# Edits to a minibinder against a YbjN domain-containing protein

The target is a YbjN domain-containing protein from Rhodobacterales.

Target sequence: MRFTTTLAGAALATTLGGAAMAENVLASDPQTFVNFFFEEGIPAQLTADAVGDPLIEFRDGDETRALFFYDCTDNTDCLSVQFYVGYKIDGSVSLEQLNEWNSGERRFTRAYAADDGALRMEMDVATSLDGISFRDFSDLMSLWLDRIDEFEEFIGW

Starting binder, 64 residues: HYTKQELFEAYAEYEGLDASEYSYEMLGAGWDAETDEWTLEIHVAPNDPDDDSAVDVTIDFKQP

The two are predicted to dock like this:
């Protein structure tokens, strides 16, 4: 471990020892999601997507997963996030098979085929201005990771 | 993995501080994919309101 110490300025009036309130994730503050991943022991990096909106890449075993930010104003002050996976397979999945996934008991996710035939699964989470707790987001992420495993089996990945 | 509490206690031990006399607040965290190194930034302040020795600490570490 290395420790680097800097004197705190008087203008940094932080409230220490805050009440036993749940920490929240906010799409308007992408660092809150990085802090969430740190608390979970999950490697994650904040970066930007092709249009400059925030993007978090996080590790799921050997895989790198994406958390996109949406409802942004000038690439900031975002109001929602989206868990996303995409697959290119050597076969095809019919609209009937995708409807089976979407109409089944796999709540919270949606799956579809892109114009190029890539399969996509997405789960959107609104945080708006108040955010959601780390506990609620942890449950949503656990559900998302389970859905990834189920979808991969469903499409034969 | 190291918790933020364990990392704060490691800082207190390194500085020879009594951890029970201080509080901390998480300012930020990170992970570097190229080095596999983690960073925690904390604000550390004495519980005594008359003590003005607050510091910001960056802790760079590897997970065990």
């Amino acid at each position: 471990m290395r420790f680097t110490t800097t004197l705190a300025g008087a203008a940094l009036a932080t409230t220490l020892g805050g009440a036993a309130m749940a920490e929240n994730v906010l799409a308007s503050d992408p660092q809150t999601f990085v802090n969430f991943f740190f608390e979970e022991g999950i490697p994650a990096q904040l970066t930007a997507d092709a249009v400059g909106d925030p993007l978090i890449e996080f590790r799921d075993g050997d895989e790198t997963r994406a958390l996109f930010f949406y409802d942004c104003t000038d690439n900031t002050d975002c109001l929602s996030v989206q868990f996303y996976v995409g697959y290119k397979i050597d076969g095809s999945v019919s609209l009937e098979q995708l409807n089976e996934w979407n109409s089944g008991e796999r709540r919270f996710t949606r799956a579809y085929a892109a114009d190029d035939g890539a399969l996509r699964m997405e789960m959107d989470v609104a945080t708006s201005l108040d955010g959601i707790s780390f506990r609620d987001f942890s449950d949503l992420m656990s559900l998302w990771l389970d859905r990834i495993d189920e979808f991969e089996e469903f499409i034969g990945w | 993995h190291y918790t933020k509490q364990e990392l704060f206690e490691a800082y207190a031990e390194y500085e020879g501080l009594d951890a029970s006399e201080y509080s901390y607040e998480m300012l930020g965290a990170g992970w570097d994919a190229e080095t596999d190194e983690w960073t925690l930034e904390i604000h550390v302040a004495p519980n005594d309101p008359d003590d003005d020795s607050a510091v910001d600490v960056t802790i760079d570490f590897k997970q065990p």

All structures and effects on binding reported here come from computation, not experiment.

(1) The first variant changes A to L at position 10, in the binder's first helix, and A to E at position 54, in a loop. Benchmarked against the starting design, which serves as the reference, it ranks about equally for predicted binding. A10 only grazes target M1 and F3, whereas the longer leucine rests on M1. Position 54 hydrogen-bonds to target A8 backbone to backbone, which glutamate does just as alanine did. The edits are not kept.

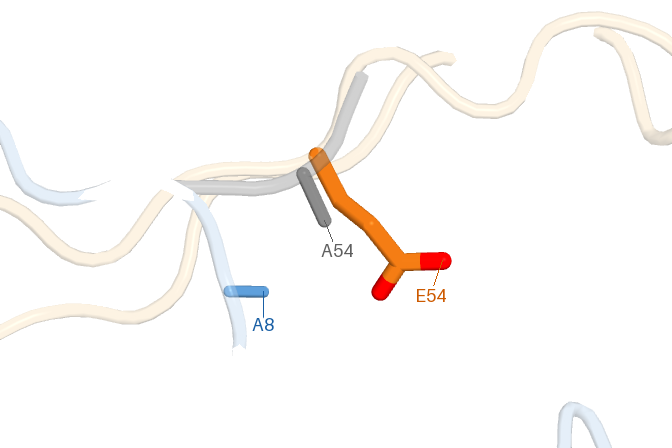
The A to E edit at binder position 54 near target A8, with the old side chain in gray, the new one in orange and the target in blue. The close-ups each come from a single predicted structure, whose polar contacts are dashed; the text follows the consensus of the predictions, so the two can differ.

(2) For Y to H at position 14, in the first helix, with A to I at position 54, the predicted result is a neutral change. Histidine takes over the tyrosine's contact with target F3, as another flat ring can. Isoleucine keeps the backbone bond to target A8 and adds packing against it, without evident benefit. Position 54 appears to matter more for its backbone than its side chain. The reference stands.

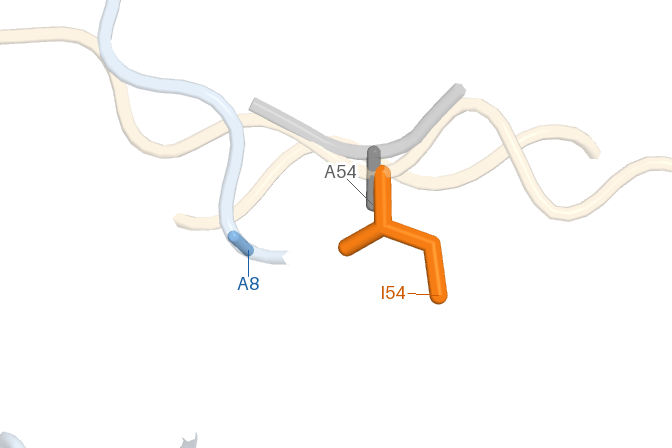
The A to I edit at binder position 54, with target A8.

(3) If D to E at position 32, in the first strand, and E to S at position 37, in the second, were made, binding would be expected to weaken. Either acid at position 32 only brushes target Q45. E37, however, forms a salt bridge with target R2 that the short, uncharged serine cannot, and binder D60 also stops packing against that arginine. Weaker engagement of R2 is the likelier cause, although neither edit is tested alone. Both are dropped.

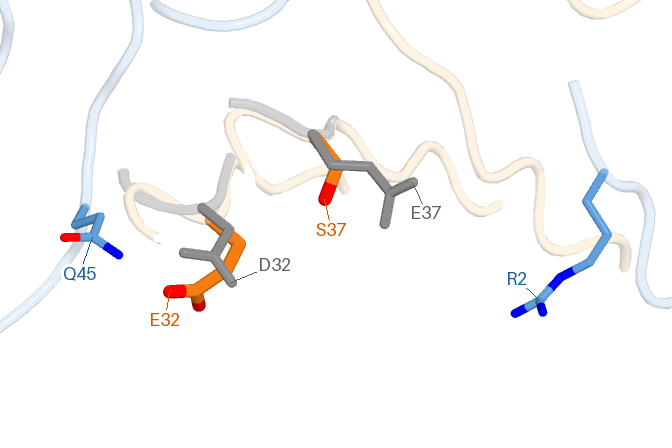
The D to E edit at binder position 32 and E to S at 37, with target R2 and Q45.

(4) The variant with Y to N at position 2, in the binder's opening loop, and A to G at position 10 is predicted to bind more weakly than the reference. The Y2 ring lies against target M1, while the small, polar asparagine finds no lasting contact. Glycine only skims target F3, and binder H1 loses its packing on target G41. Reduced cover for the nonpolar methionine may be responsible, as may glycine's tendency to loosen a helix. The reference is retained.

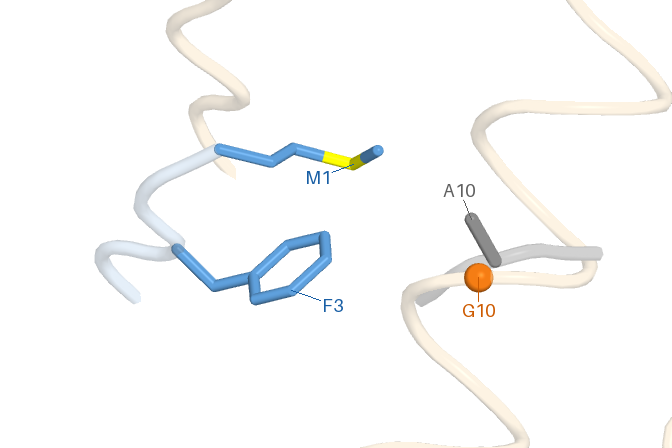
The A to G edit at binder position 10, with target M1 and F3.

(5) In this binder, Y to E at position 11, in the first helix, with M to I at position 26, in the first strand, sharply reduces predicted binding. In the reference, Y11 packs against target F3, and M26 against N35 and F38 on a target helix. The variant cannot be placed on the target with confidence, so its contacts are unknown. A charge beside F3, or a branched residue in place of the flexible methionine, could each be disruptive. Neither edit is adopted.

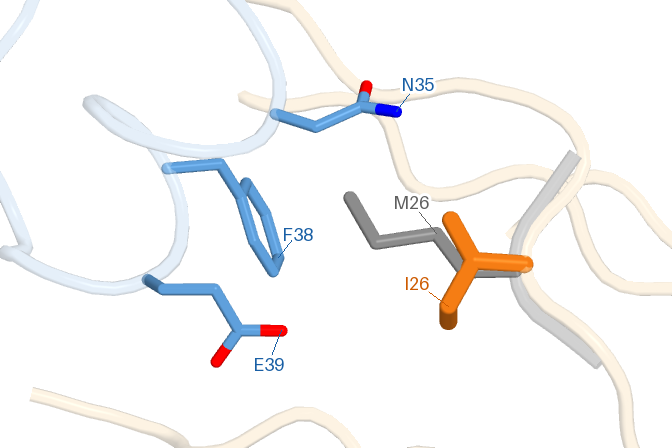
The M to I edit at binder position 26, laid onto the reference pose, with target N35, F38 and E39.

(6) With K to Y at position 4, in the first helix, and A to G at position 29, in the first strand, the variant is predicted to bind far less strongly than the reference. K4 forms salt bridges with target E23 and E39. Tyrosine gives up both, instead hydrogen-bonding to target N35 and packing on F38 and E39. Glycine keeps the backbone bond to target Q31 but lacks the methyl group that met F38, and binder M26 loses contact with N35 and F38. The new contacts apparently cannot offset the lost charge pairing and packing, and the variant is discarded.

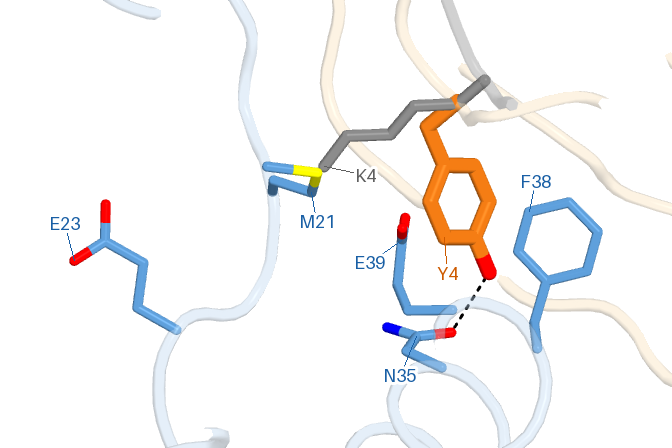
The K to Y edit at binder position 4, with target M21, E23, N35, F38 and E39.

(7) Set against the reference, A to I at position 10 with H to K at position 43, in the second strand, ranks about equally for predicted binding. Isoleucine reaches target M1, as leucine did in variant 1. H43 lies just within reach of target A8, while the lysine settles against L12 in the same target loop. These added contacts bring no clear gain, and the reference is unchanged.

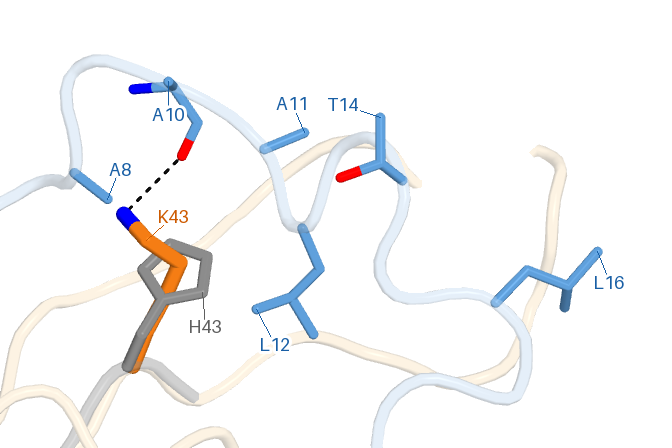
The H to K edit at binder position 43, with target A8, A10, A11, L12, T14 and L16.

(8) For Y to F at position 14 with A to V at position 45, in the second strand, the computed outcome is neutral. Phenylalanine packs on target F3 as tyrosine does, suggesting that the hydroxyl is dispensable. Neither residue at position 45 makes steady contact with the target. The edits are not carried forward.

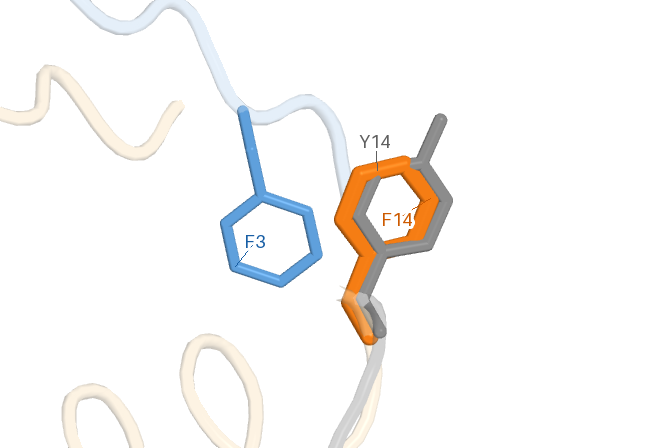
The Y to F edit at binder position 14, with target F3.

(9) If L to V at position 7, in the first helix, were combined with Y to F at position 14, binding would be expected to suffer. L7 packs against target M1, which the shorter valine hardly reaches, while F14 again meets target F3. Since F14 was tolerated in variant 8, the loss most likely comes from position 7. Binder A10 and I59 pick up contact with M1 but seem unable to compensate. The reference stays.

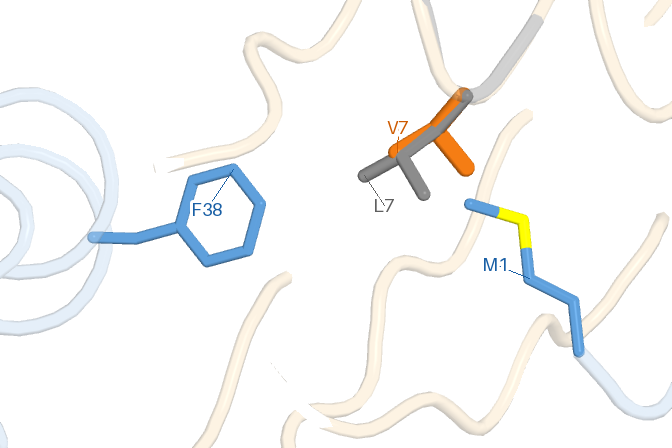
The L to V edit at binder position 7, with target M1 and F38.

(10) The variant with A to E at position 10 and Y to W at position 14 is predicted to bind more strongly than the reference. Glutamate packs on target M1, probably through the nonpolar stem of its side chain, and tryptophan presents a broader ring to target F3. Binder I59 also gains contact with M1, but does so in neutral and weaker variants too. Because leucine and isoleucine at position 10 reached M1 without benefit, the larger ring is a plausible source of the gain, though the edits are not separated. This variant becomes the reference.

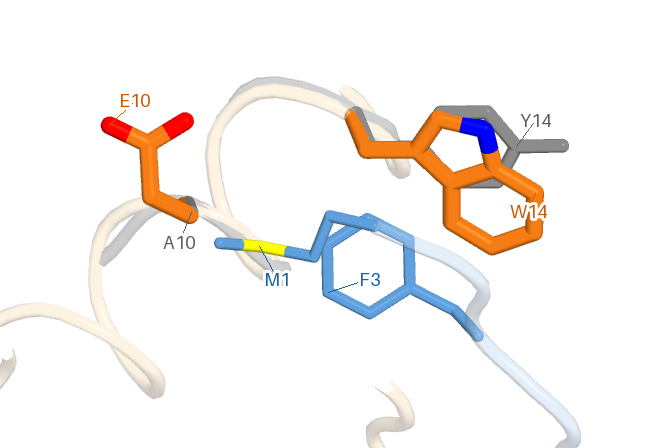
The A to E edit at binder position 10 and Y to W at 14, with target M1 and F3.

(11) In the new reference, E to I at position 10 with V to W at position 55, in the third strand, reduces predicted binding. Isoleucine maintains the contact with target M1. V55 packs on target L7, whereas tryptophan lies against T5, and the adjacent backbone bond between binder A54 and target A8 disappears. The bulky ring may disturb this end of the pairing between the two chains, although losing the glutamate could also contribute. Neither edit is kept.

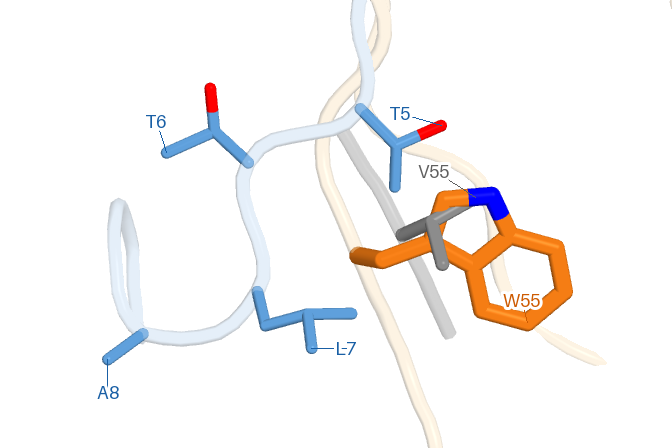
The V to W edit at binder position 55, with target T5, T6, L7 and A8.

(12) With A to Y at position 33, in a loop, and T to Y at position 39, in the second strand, the variant is expected to bind much less strongly than the reference. Before and after, position 33 makes only glancing contact with target Q45, and position 39 with target F38. Binder H1 loses its hydrogen bond to the backbone of target E39, but the contacts do not explain so large a drop. The variant is set aside.

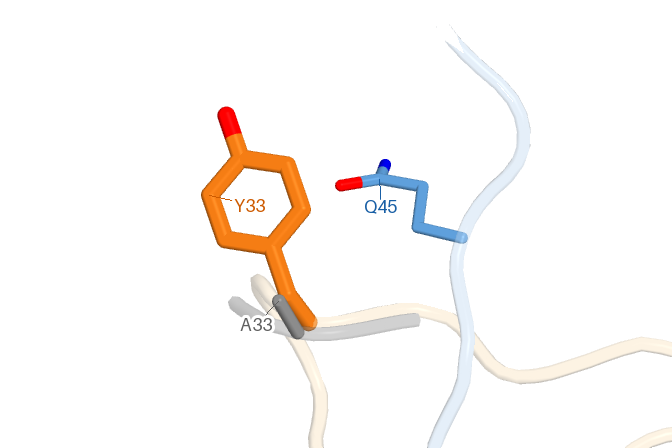
The A to Y edit at binder position 33, with target Q45.

(13) Benchmarked against the reference, L to F at position 40, in the second strand, with D to E at position 60, in the third, ranks about equally for predicted binding. Phenylalanine packs on target F38 as leucine does, and binder L7 now touches F38 as well. Glutamate preserves the aspartate's backbone bond, packing and salt bridge with target R2, so either acid appears to serve. The reference holds.

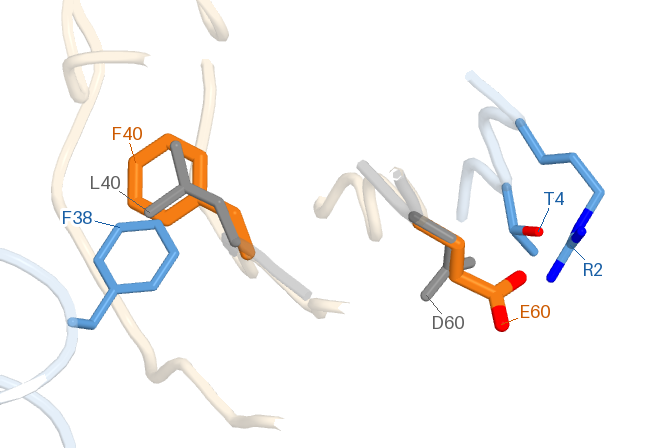
The D to E edit at binder position 60 and L to F at 40, with target R2, T4 and F38.

(14) For V to Y at position 57 with D to L at position 60, both in the third strand, the prediction is a large setback. Leucine retains the backbone bond and packing with target R2 but cannot form the salt bridge. Tyrosine spreads over target F3, T4 and T5, where valine met only T5. Meanwhile, binder Y11 loses F3 and binder A54 loses its bond to target A8. Crowding by the ring and the missing charge are both plausible causes. The edits are dropped.

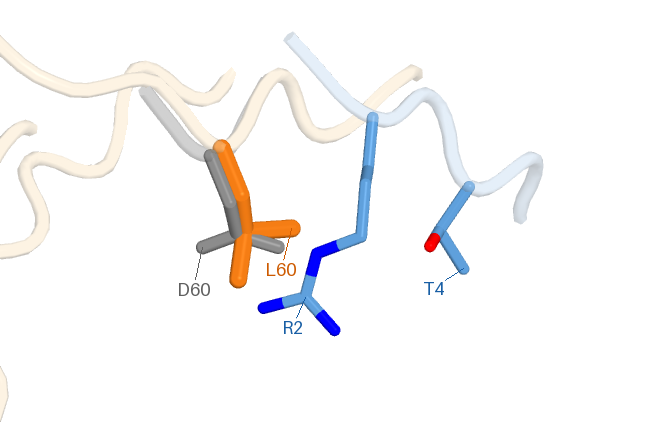
The D to L edit at binder position 60, with target R2 and T4.

(15) If K to R at position 4 and I to E at position 59, in the third strand, were made, predicted binding would be severely compromised. Arginine keeps the salt bridges to target E23 and E39, though not the packing on E39. I59 contacts target M1 and F3, but glutamate retains only F3, and binder Y2, L7 and E10 all lose M1. A charge within this nonpolar cluster is the likelier culprit, although it is not tested alone. The reference is retained.

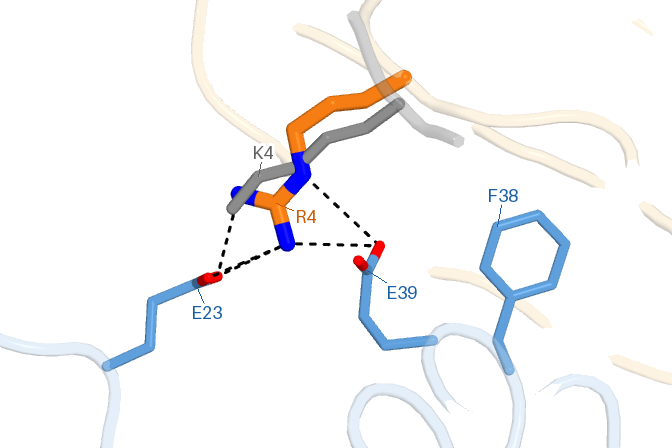
The K to R edit at binder position 4, with target E23, F38 and E39.

(16) The variant with G to R at position 30, in the first strand, and L to V at position 40 is expected to bind more strongly than the reference. G30 grazes target V34, while arginine has no stable target contact. Valine still packs on target F38, binder L7 gains F38, and binder V57 gains target F3. Binder K4 exchanges its salt bridge with target E39 for a backbone hydrogen bond, and binder W38 loses target G41 and I42. These mixed changes do not clearly explain the gain, though both new residues may suit a strand better than those they replace. Both edits are kept.

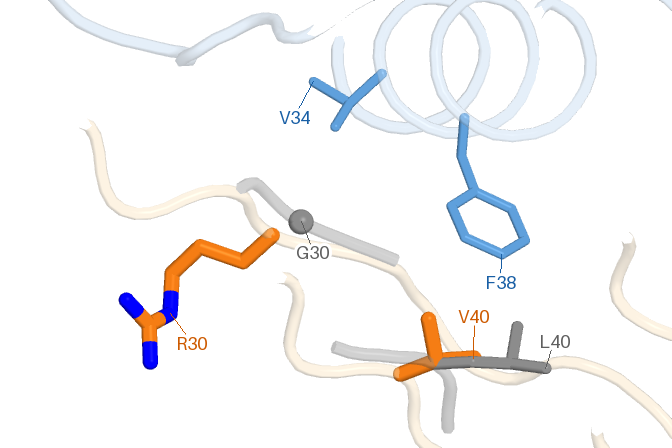
The L to V edit at binder position 40 and G to R at 30, with target V34 and F38.

Variant 16 is the best design overall, with a confidently modelled interface and far better predicted binding than the start. It carries A to E at position 10, Y to W at 14, G to R at 30 and L to V at 40.

Final binder: HYTKQELFEEYAEWEGLDASEYSYEMLGARWDAETDEWTVEIHVAPNDPDDDSAVDVTIDFKQP

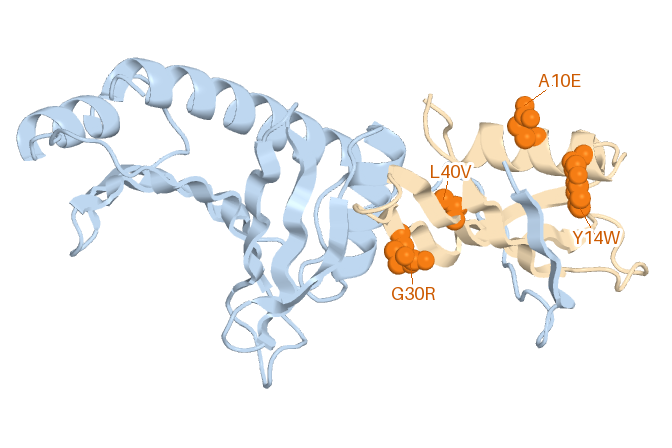
The final complex, with the target in pale blue, the binder in pale orange and the side chains that differ from the start as orange spheres.

The predictions favor a binder that pairs with the target's N-terminal strand and covers its nonpolar side chains. Binder positions 60, 58, 56 and 54 make backbone bonds to target R2, T4, T6 and A8, with an acid preferred at 60 and latitude at 54. Target M1 and F3 are best met by rings at binder positions 2, 11 and 14, with tryptophan at 14 in the best design, and by aliphatic residues at 7, 57 and 59. Target F38 is surrounded by binder L7, M26, A29, W38, V40 and F61. Binder W31 lies across target P43 to Q45, and a positive charge at position 4 complements target E23.

On the evidence of paired edits, the predictions disfavor shorter side chains at binder positions 2 and 7, acids at 11 and 59, and large rings at 55 and 57. They also caution against glycine at 10 or 29, tyrosines at 33 and 39, and removing the charges at 4, 37 and 60.